Side-chain replacements in a minibinder directed at a bacterial NUDIX hydrolase

Target NUDIX hydrolase sequence: MFDEEKPLRHAIVAVIEDGDEVLIIERAPMDTWPGYWSSVTGSLEPGETQQHAIARECLEEVGLRVKPVRKLWESITRRAHFVLHWWQCELAGPREVKADPSEVSDYRWIKRDKLNDIELTFSDSRWFYREVYPRVRHDLEPEA

Starting minibinder sequence (63 residues): MRVLTKEEKLEYYLETMEYFLGQIPYYLKNLKAGDEVQMNVVRDSIEVFLKYAEKYKELKESN

Predicted starting complex, target first:
Amino acid sequence: MFDEEKPLRHAIVAVIEDGDEVLIIERAPMDTWPGYWSSVTGSLEPGETQQHAIARECLEEVGLRVKPVRKLWESITRRAHFVLHWWQCELAGPREVKADPSEVSDYRWIKRDKLNDIELTFSDSRWFYREVYPRVRHDLEPEA
Amino acid sequence: MRVLTKEEKLEYYLETMEYFLGQIPYYLKNLKAGDEVQMNVVRDSIEVFLKYAEKYKELKESN
């Protein structure tokens, strides 16, 4: 039954890192749950690569230049029929956020180990930050 | 900063288990050769499911 509908749509999730800190944003345009926090997200446009979508969305929503480093994860949203493509991204310029207030109402750079403490976030973001990101991060940054 | 009740945590644990288990059939059916990320999704899904089953048991048995 899960393949009963038409093709899944695709979106990126940009996990933007500056050292041991990660950017999270509060979503302004959310209909149901104002104040939800997550990483920068956006739909792919037709013919657009995931790396290009990351660069475009980060510049548009938070005014940041980032370098997509590697793909970390995929997840499927059951309600919206999206495949989310989660990417590690490094900050590639100044860390000053220039948020578009029509899309982003607030932002924080927080320590990576504080991501589990986010209370108002989407279920897939909570699962990623809590269960997936720590596992993938060990693969990316060897222990000293 | 909302604090979840015991019952809200138990429901969250069950939703987490359902979510991770539920995406496995898609990836098993559509897995592309050499796609390490998709293979890791399957592996992570099983591991997360088992972890949350234990968390559910522990919380259910606590005061």
């Amino acid at each position: 039954m899960f393949d009963e509908e038409k093709p899944l749509r695709h979106a990126i999730v940009a996990v933007i890192e500056d050292g041991d800190e990660v950017l999270i944003i509060e979503r302004a345009p959310m209909d149901t749950w104002p104040g939800y926090w997550s990483s920068v997200t956006g739909s792919l446009e037709p013919g657009e690569t995931q790396q290009h979508a990351i660069a475009r969305e980060c510049l548009e929503e938070v005014g940041l230049r980032v370098k997509p480093v590697r793909k970390l994860w995929e997840s499927i949203t059951r309600r919206a029929h999206f495949v989310l493509h989660w990417w590690q991204c490094e900050l590639a310029g100044p860390r000053e956020v220039k948020a578009d207030p029509s899309e982003v109402s607030d932002y924080r750079w927080i320590k990576r180990d504080k991501l589990n403490d986010i209370e108002l976030t989407f279920s897939d973001s909570r699962w990623f930050y809590r269960e997936v990101y720590p596992r993938v991060r060990h693969d990316l940054e060897p222990e000293a | 900063m909302r604090v979840l009740t015991k019952e809200e945590k138990l429901e969250y644990y069950l939703e987490t288990m359902e979510y991770f288990l539920g995406q496995i059939p898609y990836y098993l059916k559509n897995l592309k050769a050499g796609d390490e990320v998709q293979m890791n999704v399957v592996r992570d899904s099983i591991e997360v499911f088992l972890k949350y089953a234990e968390k559910y048991k522990e919380l259910k048995e606590s005061n």

The site on the target comprised strand residues Lys71 to Ile76 and Val83, loop residues Arg78 and Glu119, and helical residues Asp117, Asp124, Trp127, Arg130, Glu131, Val132, Arg135 and Val136. It therefore mixed aromatic and aliphatic surface with charges of both signs. All structures and binding effects described here were computed estimates and would require confirmation by experiment.

Each mutant was compared with the parent sequence, meaning the best design at that point. The first parent was the starting minibinder, for which no binding mode could be predicted with confidence.

1. The paired replacements M1N and V41A were computed to be strongly favorable. The binder now adopted a defined position, with its terminal Asn1 against target Glu119 and Ala41, in helix 2, just reaching target Trp73. The smaller alanine may have let the helix approach the bulky indole ring, although neither replacement was tested alone. Both were carried forward.

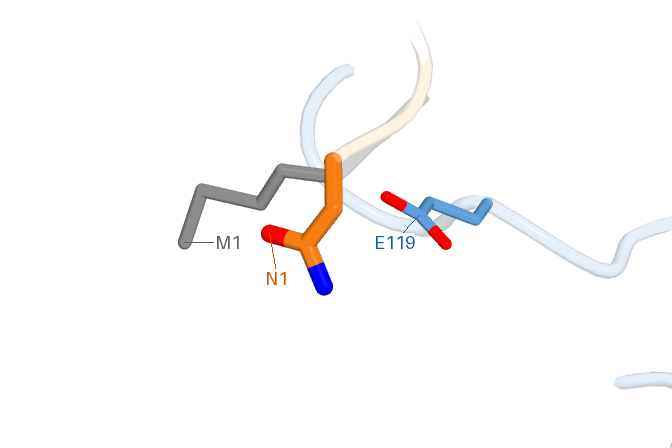
M1N near target Glu119, with the old binder superposed on the new pose, the old side chain in gray, the new in orange and the target residue in blue. These views use one predicted model apiece and draw its polar contacts as dashes; the discussion ignores those that don't recur across predictions.

2. P25E, in binder helix 1, was computed to be unfavorable and was not kept. Neither proline nor glutamate touched the target consistently, so the effect was probably indirect. Nearby, binder Tyr26 lost its hydrogen bond to target Glu74 and its contact with target Val83. Binder Tyr27 exchanged a hydrogen bond to target Trp73 for bonds to Glu74 and the Ser75 backbone.

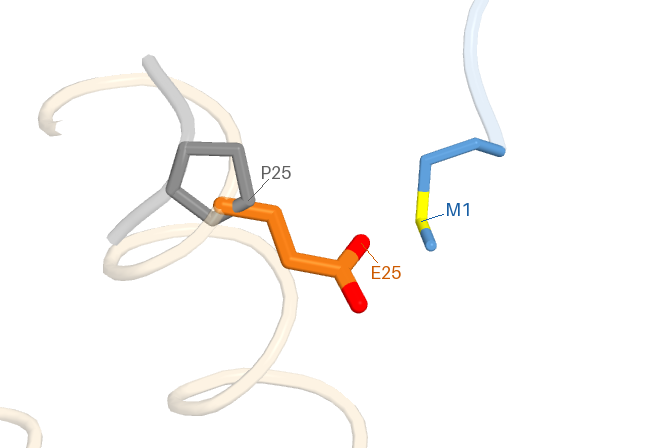
P25E, shown with target Met1.

3. In helix 2, D44I was computed to be favorable. Aspartate had rested only against target Arg135, whereas isoleucine also reached target Trp73. Binder Ala41 settled against that tryptophan too, and binder Val48 against the arginine, although binder Tyr19 and Tyr27 lost their interactions with Trp73. A branched hydrocarbon plausibly suited the space between the indole and the aliphatic stem of the arginine. This mutant became the parent sequence.

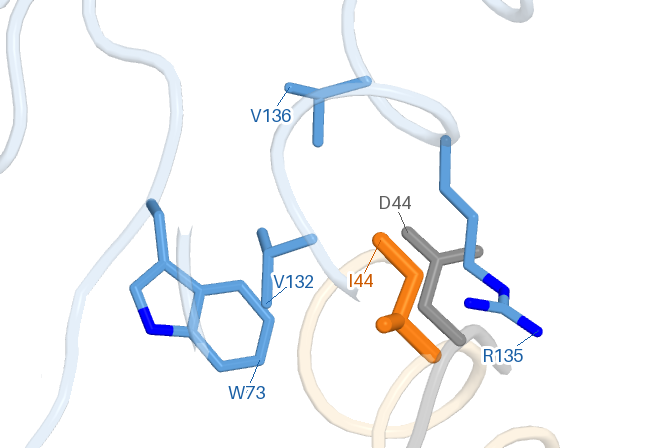
D44I among target Trp73, Val132, Arg135 and Val136.

4. The helix 1 mutant carrying E15I and Q23R was computed to be strongly unfavorable, and it could no longer be placed reliably on the target. In the parent, Glu15 had grazed target Arg78, Arg126 and Trp127, while Gln23 had lain against target Ser75 and hydrogen-bonded to the Ile76 backbone. Removing an acid near arginines or disturbing that backbone bond could each have contributed. The parent was retained.

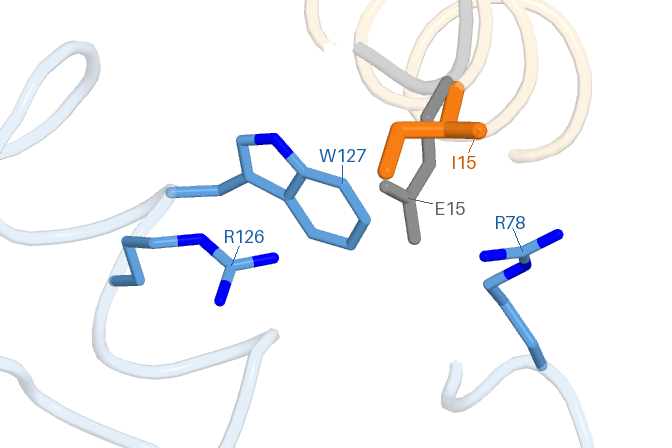
E15I with target Arg78, Arg126 and Trp127, the mutant superposed on the parent pose.

5. Combining S45R and Y52L in helix 2 was computed to be highly unfavorable, and neither was kept. Arg45 lay against target Trp73, which serine had only brushed, and bonded to the target Glu74 backbone. Leu52, however, lost the hydrogen bond and most of the packing that tyrosine had made with target Glu131. Binder Tyr12 and Tyr26 also lost hydrogen bonds, and these losses apparently outweighed the gains.

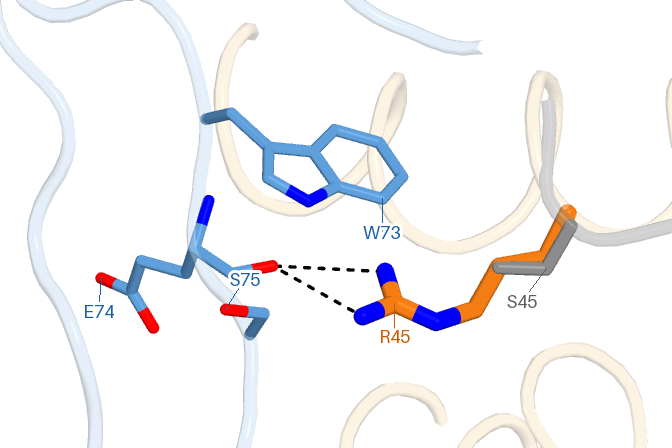
S45R beside target Trp73, Glu74 and Ser75.

6. For Q23T with V48H, the computed effect was strongly unfavorable, with no dependable binding mode. Threonine was probably too short to reproduce the bond from binder Gln23 to the target Ile76 backbone. The larger, polar histidine may have fitted poorly where Val48, in helix 2, had met target Glu131 and Arg135. The effects could not be separated, and the mutant was discarded.

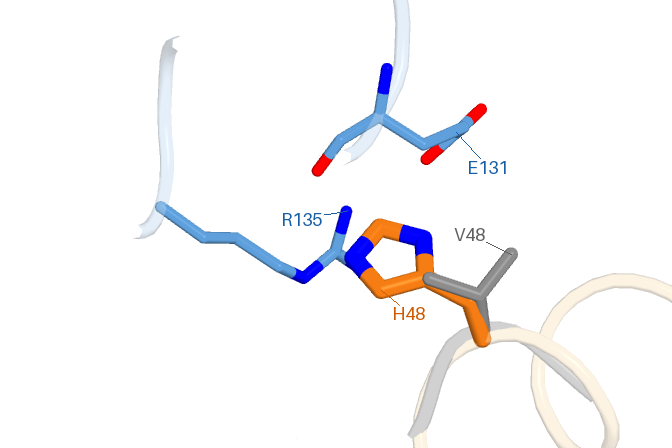
V48H with target Glu131 and Arg135, the mutant superposed on the parent pose.

7. Q23Y and K51Q together were computed to be markedly unfavorable, leaving the parent unchanged. Tyr23 still bonded to the target Ile76 backbone but packed against Ile76 instead of Ser75, and binder Tyr26 lost its packing with target Glu74 and Val83. In helix 2, Gln51 bonded to target Arg135 and removed a close pairing of positive charges, but gave up the lysine's salt bridge to target Glu131. The bulky ring, the missing bridge or both may have been responsible.

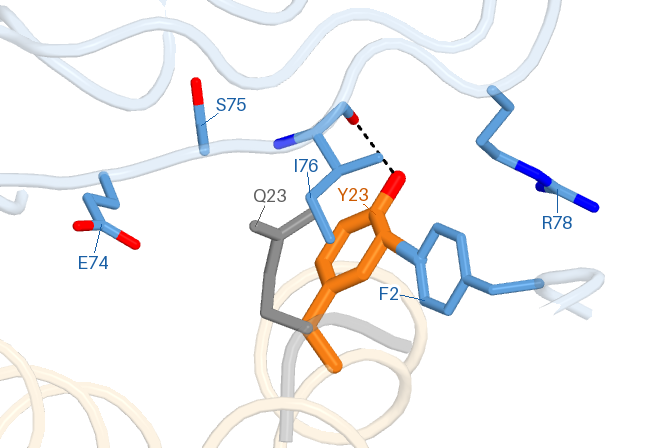
Q23Y with target Phe2, Glu74, Ser75, Ile76 and Arg78.

8. The single replacement I44N was computed to be strongly unfavorable. Asparagine kept the contact with target Arg135 but lost target Trp73, and the supporting packing of binder Ala41 on Trp73 and binder Val48 on Arg135 disappeared. Since asparagine and the original aspartate both fared worse than isoleucine, this position appeared to need a hydrophobic side chain. Ile44 was retained.

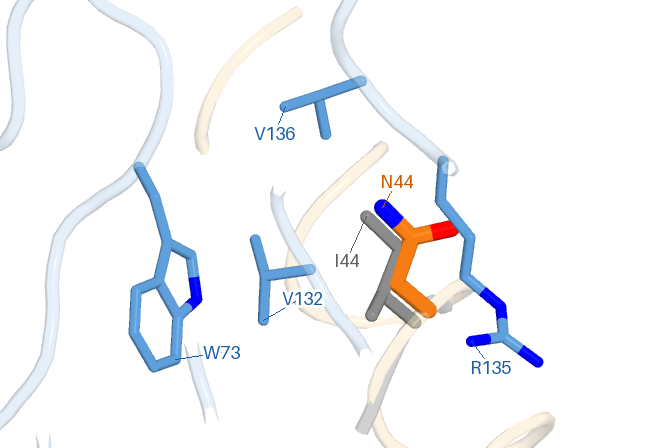
I44N among target Trp73, Val132, Arg135 and Val136.

9. K29R, in helix 1, was computed to be essentially neutral and was not adopted. Lysine had formed a salt bridge with target Glu4, whereas arginine only skimmed target Phe2. This ion pair near the target's N-terminus therefore seemed to contribute little.

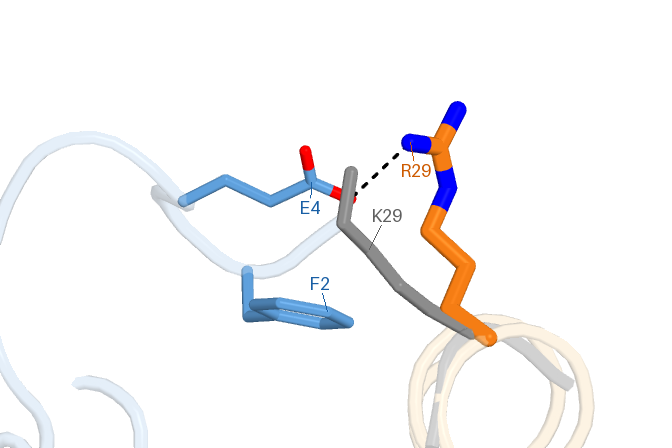
K29R near target Phe2 and Glu4.

10. Introducing K29F with V48Q was computed to be very unfavorable, and the parent stood. Phe29 traded the salt bridge to target Glu4 for packing against target Phe2. Gln48 stayed against target Glu131 but left Arg135, which also lost its salt bridge to binder Glu47. Because losing the Glu4 bridge had been tolerated in mutant 9, disruption around Arg135 was a plausible cause, though a cost from phenylalanine could not be excluded.

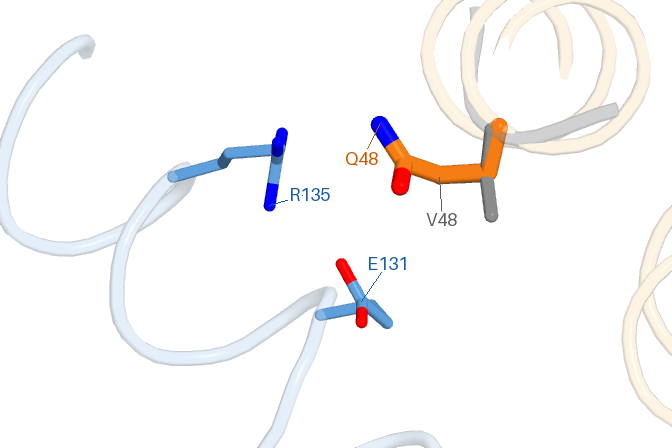
V48Q beside target Glu131 and Arg135.

11. The mutant bearing G22A and Y52D was computed to be strongly unfavorable and was set aside. Ala22, in helix 1, made only glancing contact with the target, much as glycine had. Asp52 gave up the tyrosine's hydrogen bond and packing with target Glu131 and put a negative charge beside that carboxylate. Together with mutant 5, this suggested a role for binder Tyr52, although it was never replaced alone.

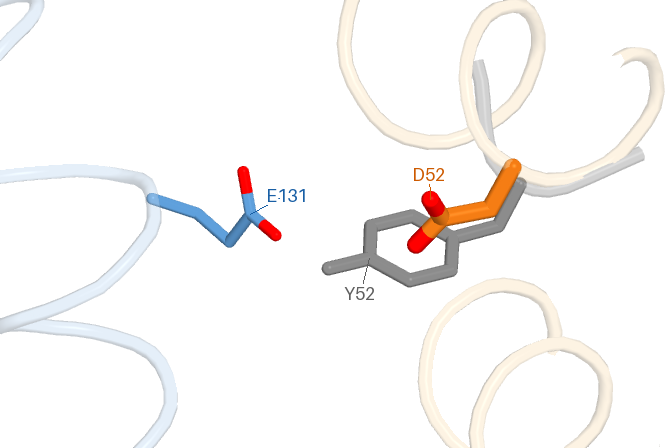
Y52D beside target Glu131.

12. R43I, in helix 2, made no appreciable difference to computed binding. The arginine's salt bridge to target Asp139 was lost, and isoleucine found no lasting partner. Binder Phe20, Tyr27 and Val37 also shed some packing. The bridge, at the edge of the site, appeared dispensable, but the replacement was not carried forward.

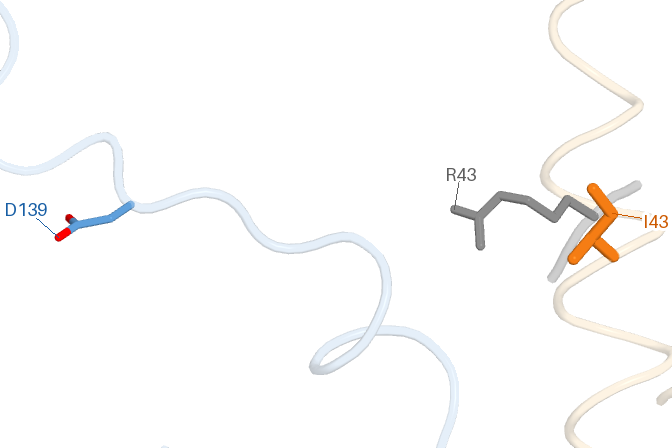
R43I near target Asp139.

13. G22F with N40I was computed to be about neutral, so the parent was kept. Where glycine had scarcely reached target Ile76, Phe22 lay against target Phe2, Ile76 and Arg78. Position 40, in helix 2, remained marginal near target Val136. Binder Val37, Arg43 and Val48 lost contacts with target Lys71, Asp139 and Arg135, respectively, so gains along helix 1 may have been offset along helix 2.

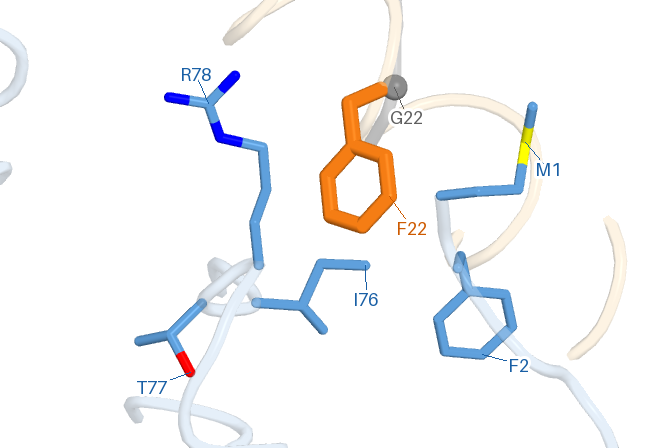
G22F with target Met1, Phe2, Ile76, Thr77 and Arg78.

14. Q23N and V48S were jointly computed to be highly unfavorable and were dropped. The shorter Asn23 bonded to target Arg78 instead of the Ile76 backbone and no longer met Ser75. Ser48 bonded to target Arg135 but lacked the valine's packing against Glu131 and Arg135. The new hydrogen bonds, to flexible and probably solvated arginines, seemed poor substitutes for the original contacts.

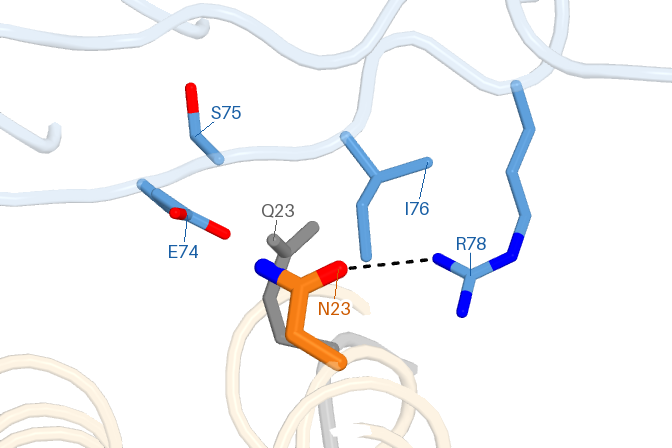
Q23N with target Glu74, Ser75, Ile76 and Arg78.

15. In helix 1, Y12E combined with P25E was computed to be favorable. Glu12 formed a salt bridge with target Arg130 in place of the tyrosine's hydrogen bond. Glu25 again had no regular partner, and as in mutant 2, binder Tyr27 gained bonds to target Glu74 and the Ser75 backbone while binder Tyr26 lost its bond to Glu74. Since P25E alone had been unfavorable, the benefit probably came from the new charge pair or from the combination. Both replacements entered the parent sequence.

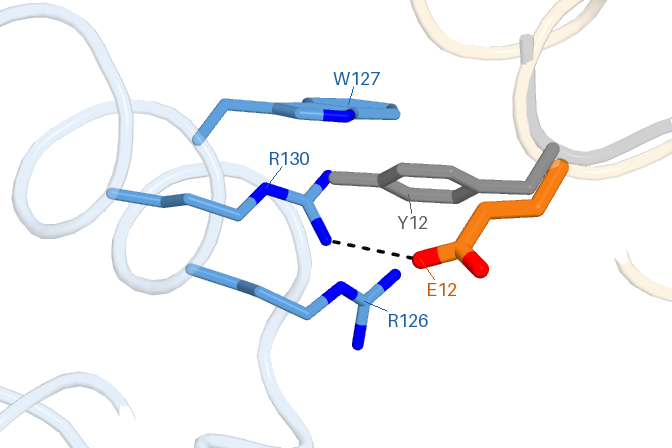
Y12E with target Arg126, Trp127 and Arg130.

16. F20Q and Y26L, also in helix 1, were computed to be strongly unfavorable, and no reliable complex was obtained. In the parent, Phe20 had rested on target Trp127 and Val132, and Tyr26 on target Ile76. A polar glutamine and a smaller leucine presumably covered these nonpolar surfaces less well, though their separate costs were unknown. Both aromatic residues were retained.

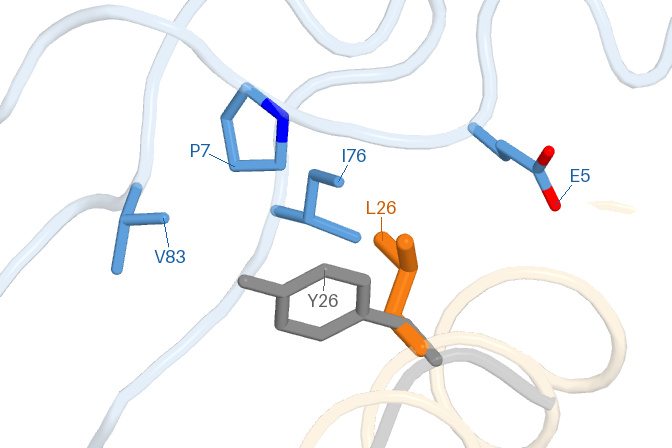
Y26L with target Glu5, Pro7, Ile76 and Val83, the mutant superposed on the parent pose.

17. At the binder's N-terminus, N1S was computed to be neutral and was not kept. By this stage Asn1 only brushed target Asp117 and Glu119, and serine made no persistent contact. Asparagine thus seemed unimportant in this background, which hinted, without proving, that V41A had mattered more in mutant 1.

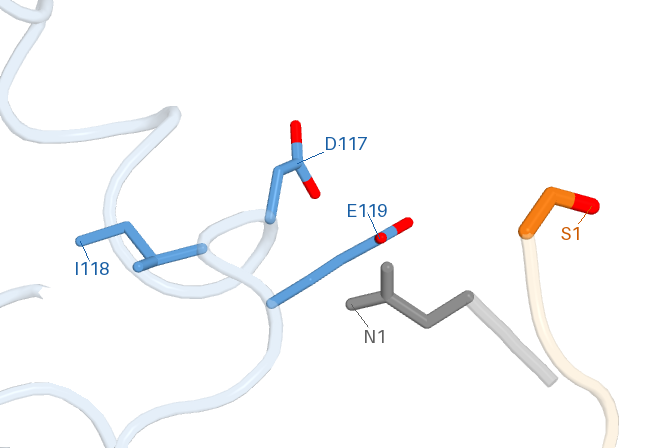
N1S near target Asp117, Ile118 and Glu119.

18. The helix 1 pair E12K and Y19R was computed to be unfavorable. Lys12 lost the salt bridge to target Arg130, as expected for a charge reversal. Arg19 kept the tyrosine's contact with target Trp127 and exchanged packing on target Arg78 for a salt bridge to Asp124 and a bond to the Ile76 backbone. Meanwhile, binder Thr16 lost its hydrogen bond and packing with Trp127. The new polar contacts apparently did not compensate, and the parent remained.

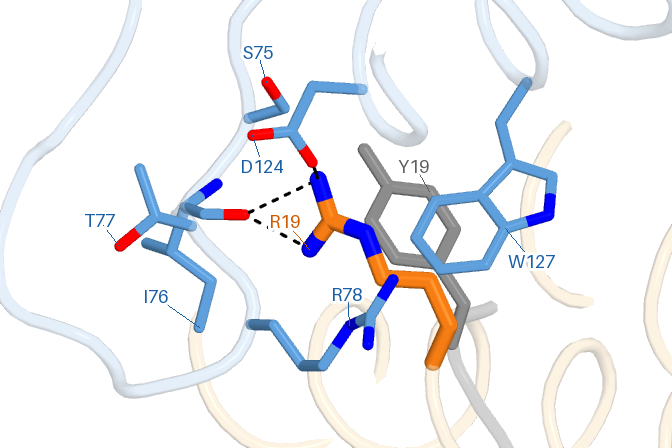
Y19R with target Ser75, Ile76, Thr77, Arg78, Asp124 and Trp127.

The best design overall was mutant 15, which carried M1N, Y12E, P25E, V41A and D44I. Its binding was computed to be far more favorable than that of the starting minibinder, and its interface was predicted with confidence.

Final minibinder sequence: NRVLTKEEKLEEYLETMEYFLGQIEYYLKNLKAGDEVQMNAVRISIEVFLKYAEKYKELKESN

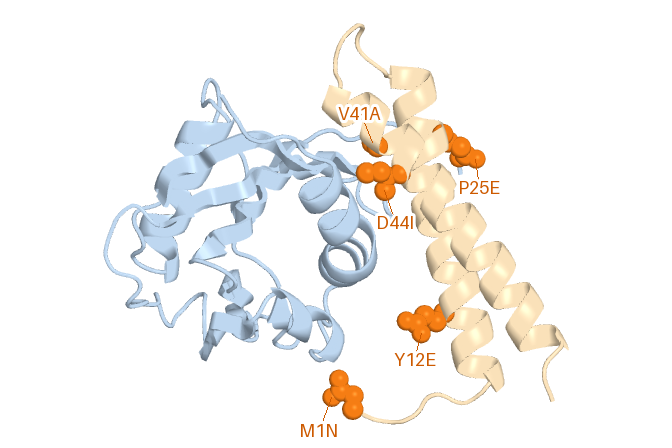
The final complex, with the target in pale blue, the binder in pale orange and side chains that differ from the start as orange spheres.

Overall, the predictions favored compact nonpolar side chains on helix 2: Ala41 against target Trp73, Ile44 between target Trp73 and Arg135, and Val48 against target Glu131 and Arg135. The evidence was clearest at position 44, which was varied alone. On helix 1, the favored design laid aromatic Tyr19 and Phe20 over target Trp127 and Tyr26 over target Ile76. Its polar contacts included Gln23 and Tyr27 bonded to the target strand backbone, an acid at position 12 facing target Arg130, and Lys51 and Tyr52 engaging target Glu131. These preferences were inferred mostly from paired replacements.

The predictions disfavored a polar residue at binder position 44, along with mutants that made position 48 polar, replaced Gln23 or Tyr52, removed the rings at positions 20 and 26 together, or reversed the charge at position 12. Peripheral salt bridges from binder positions 29 and 43, and added bulk at position 22 in mutant 13, had little bearing on predicted binding.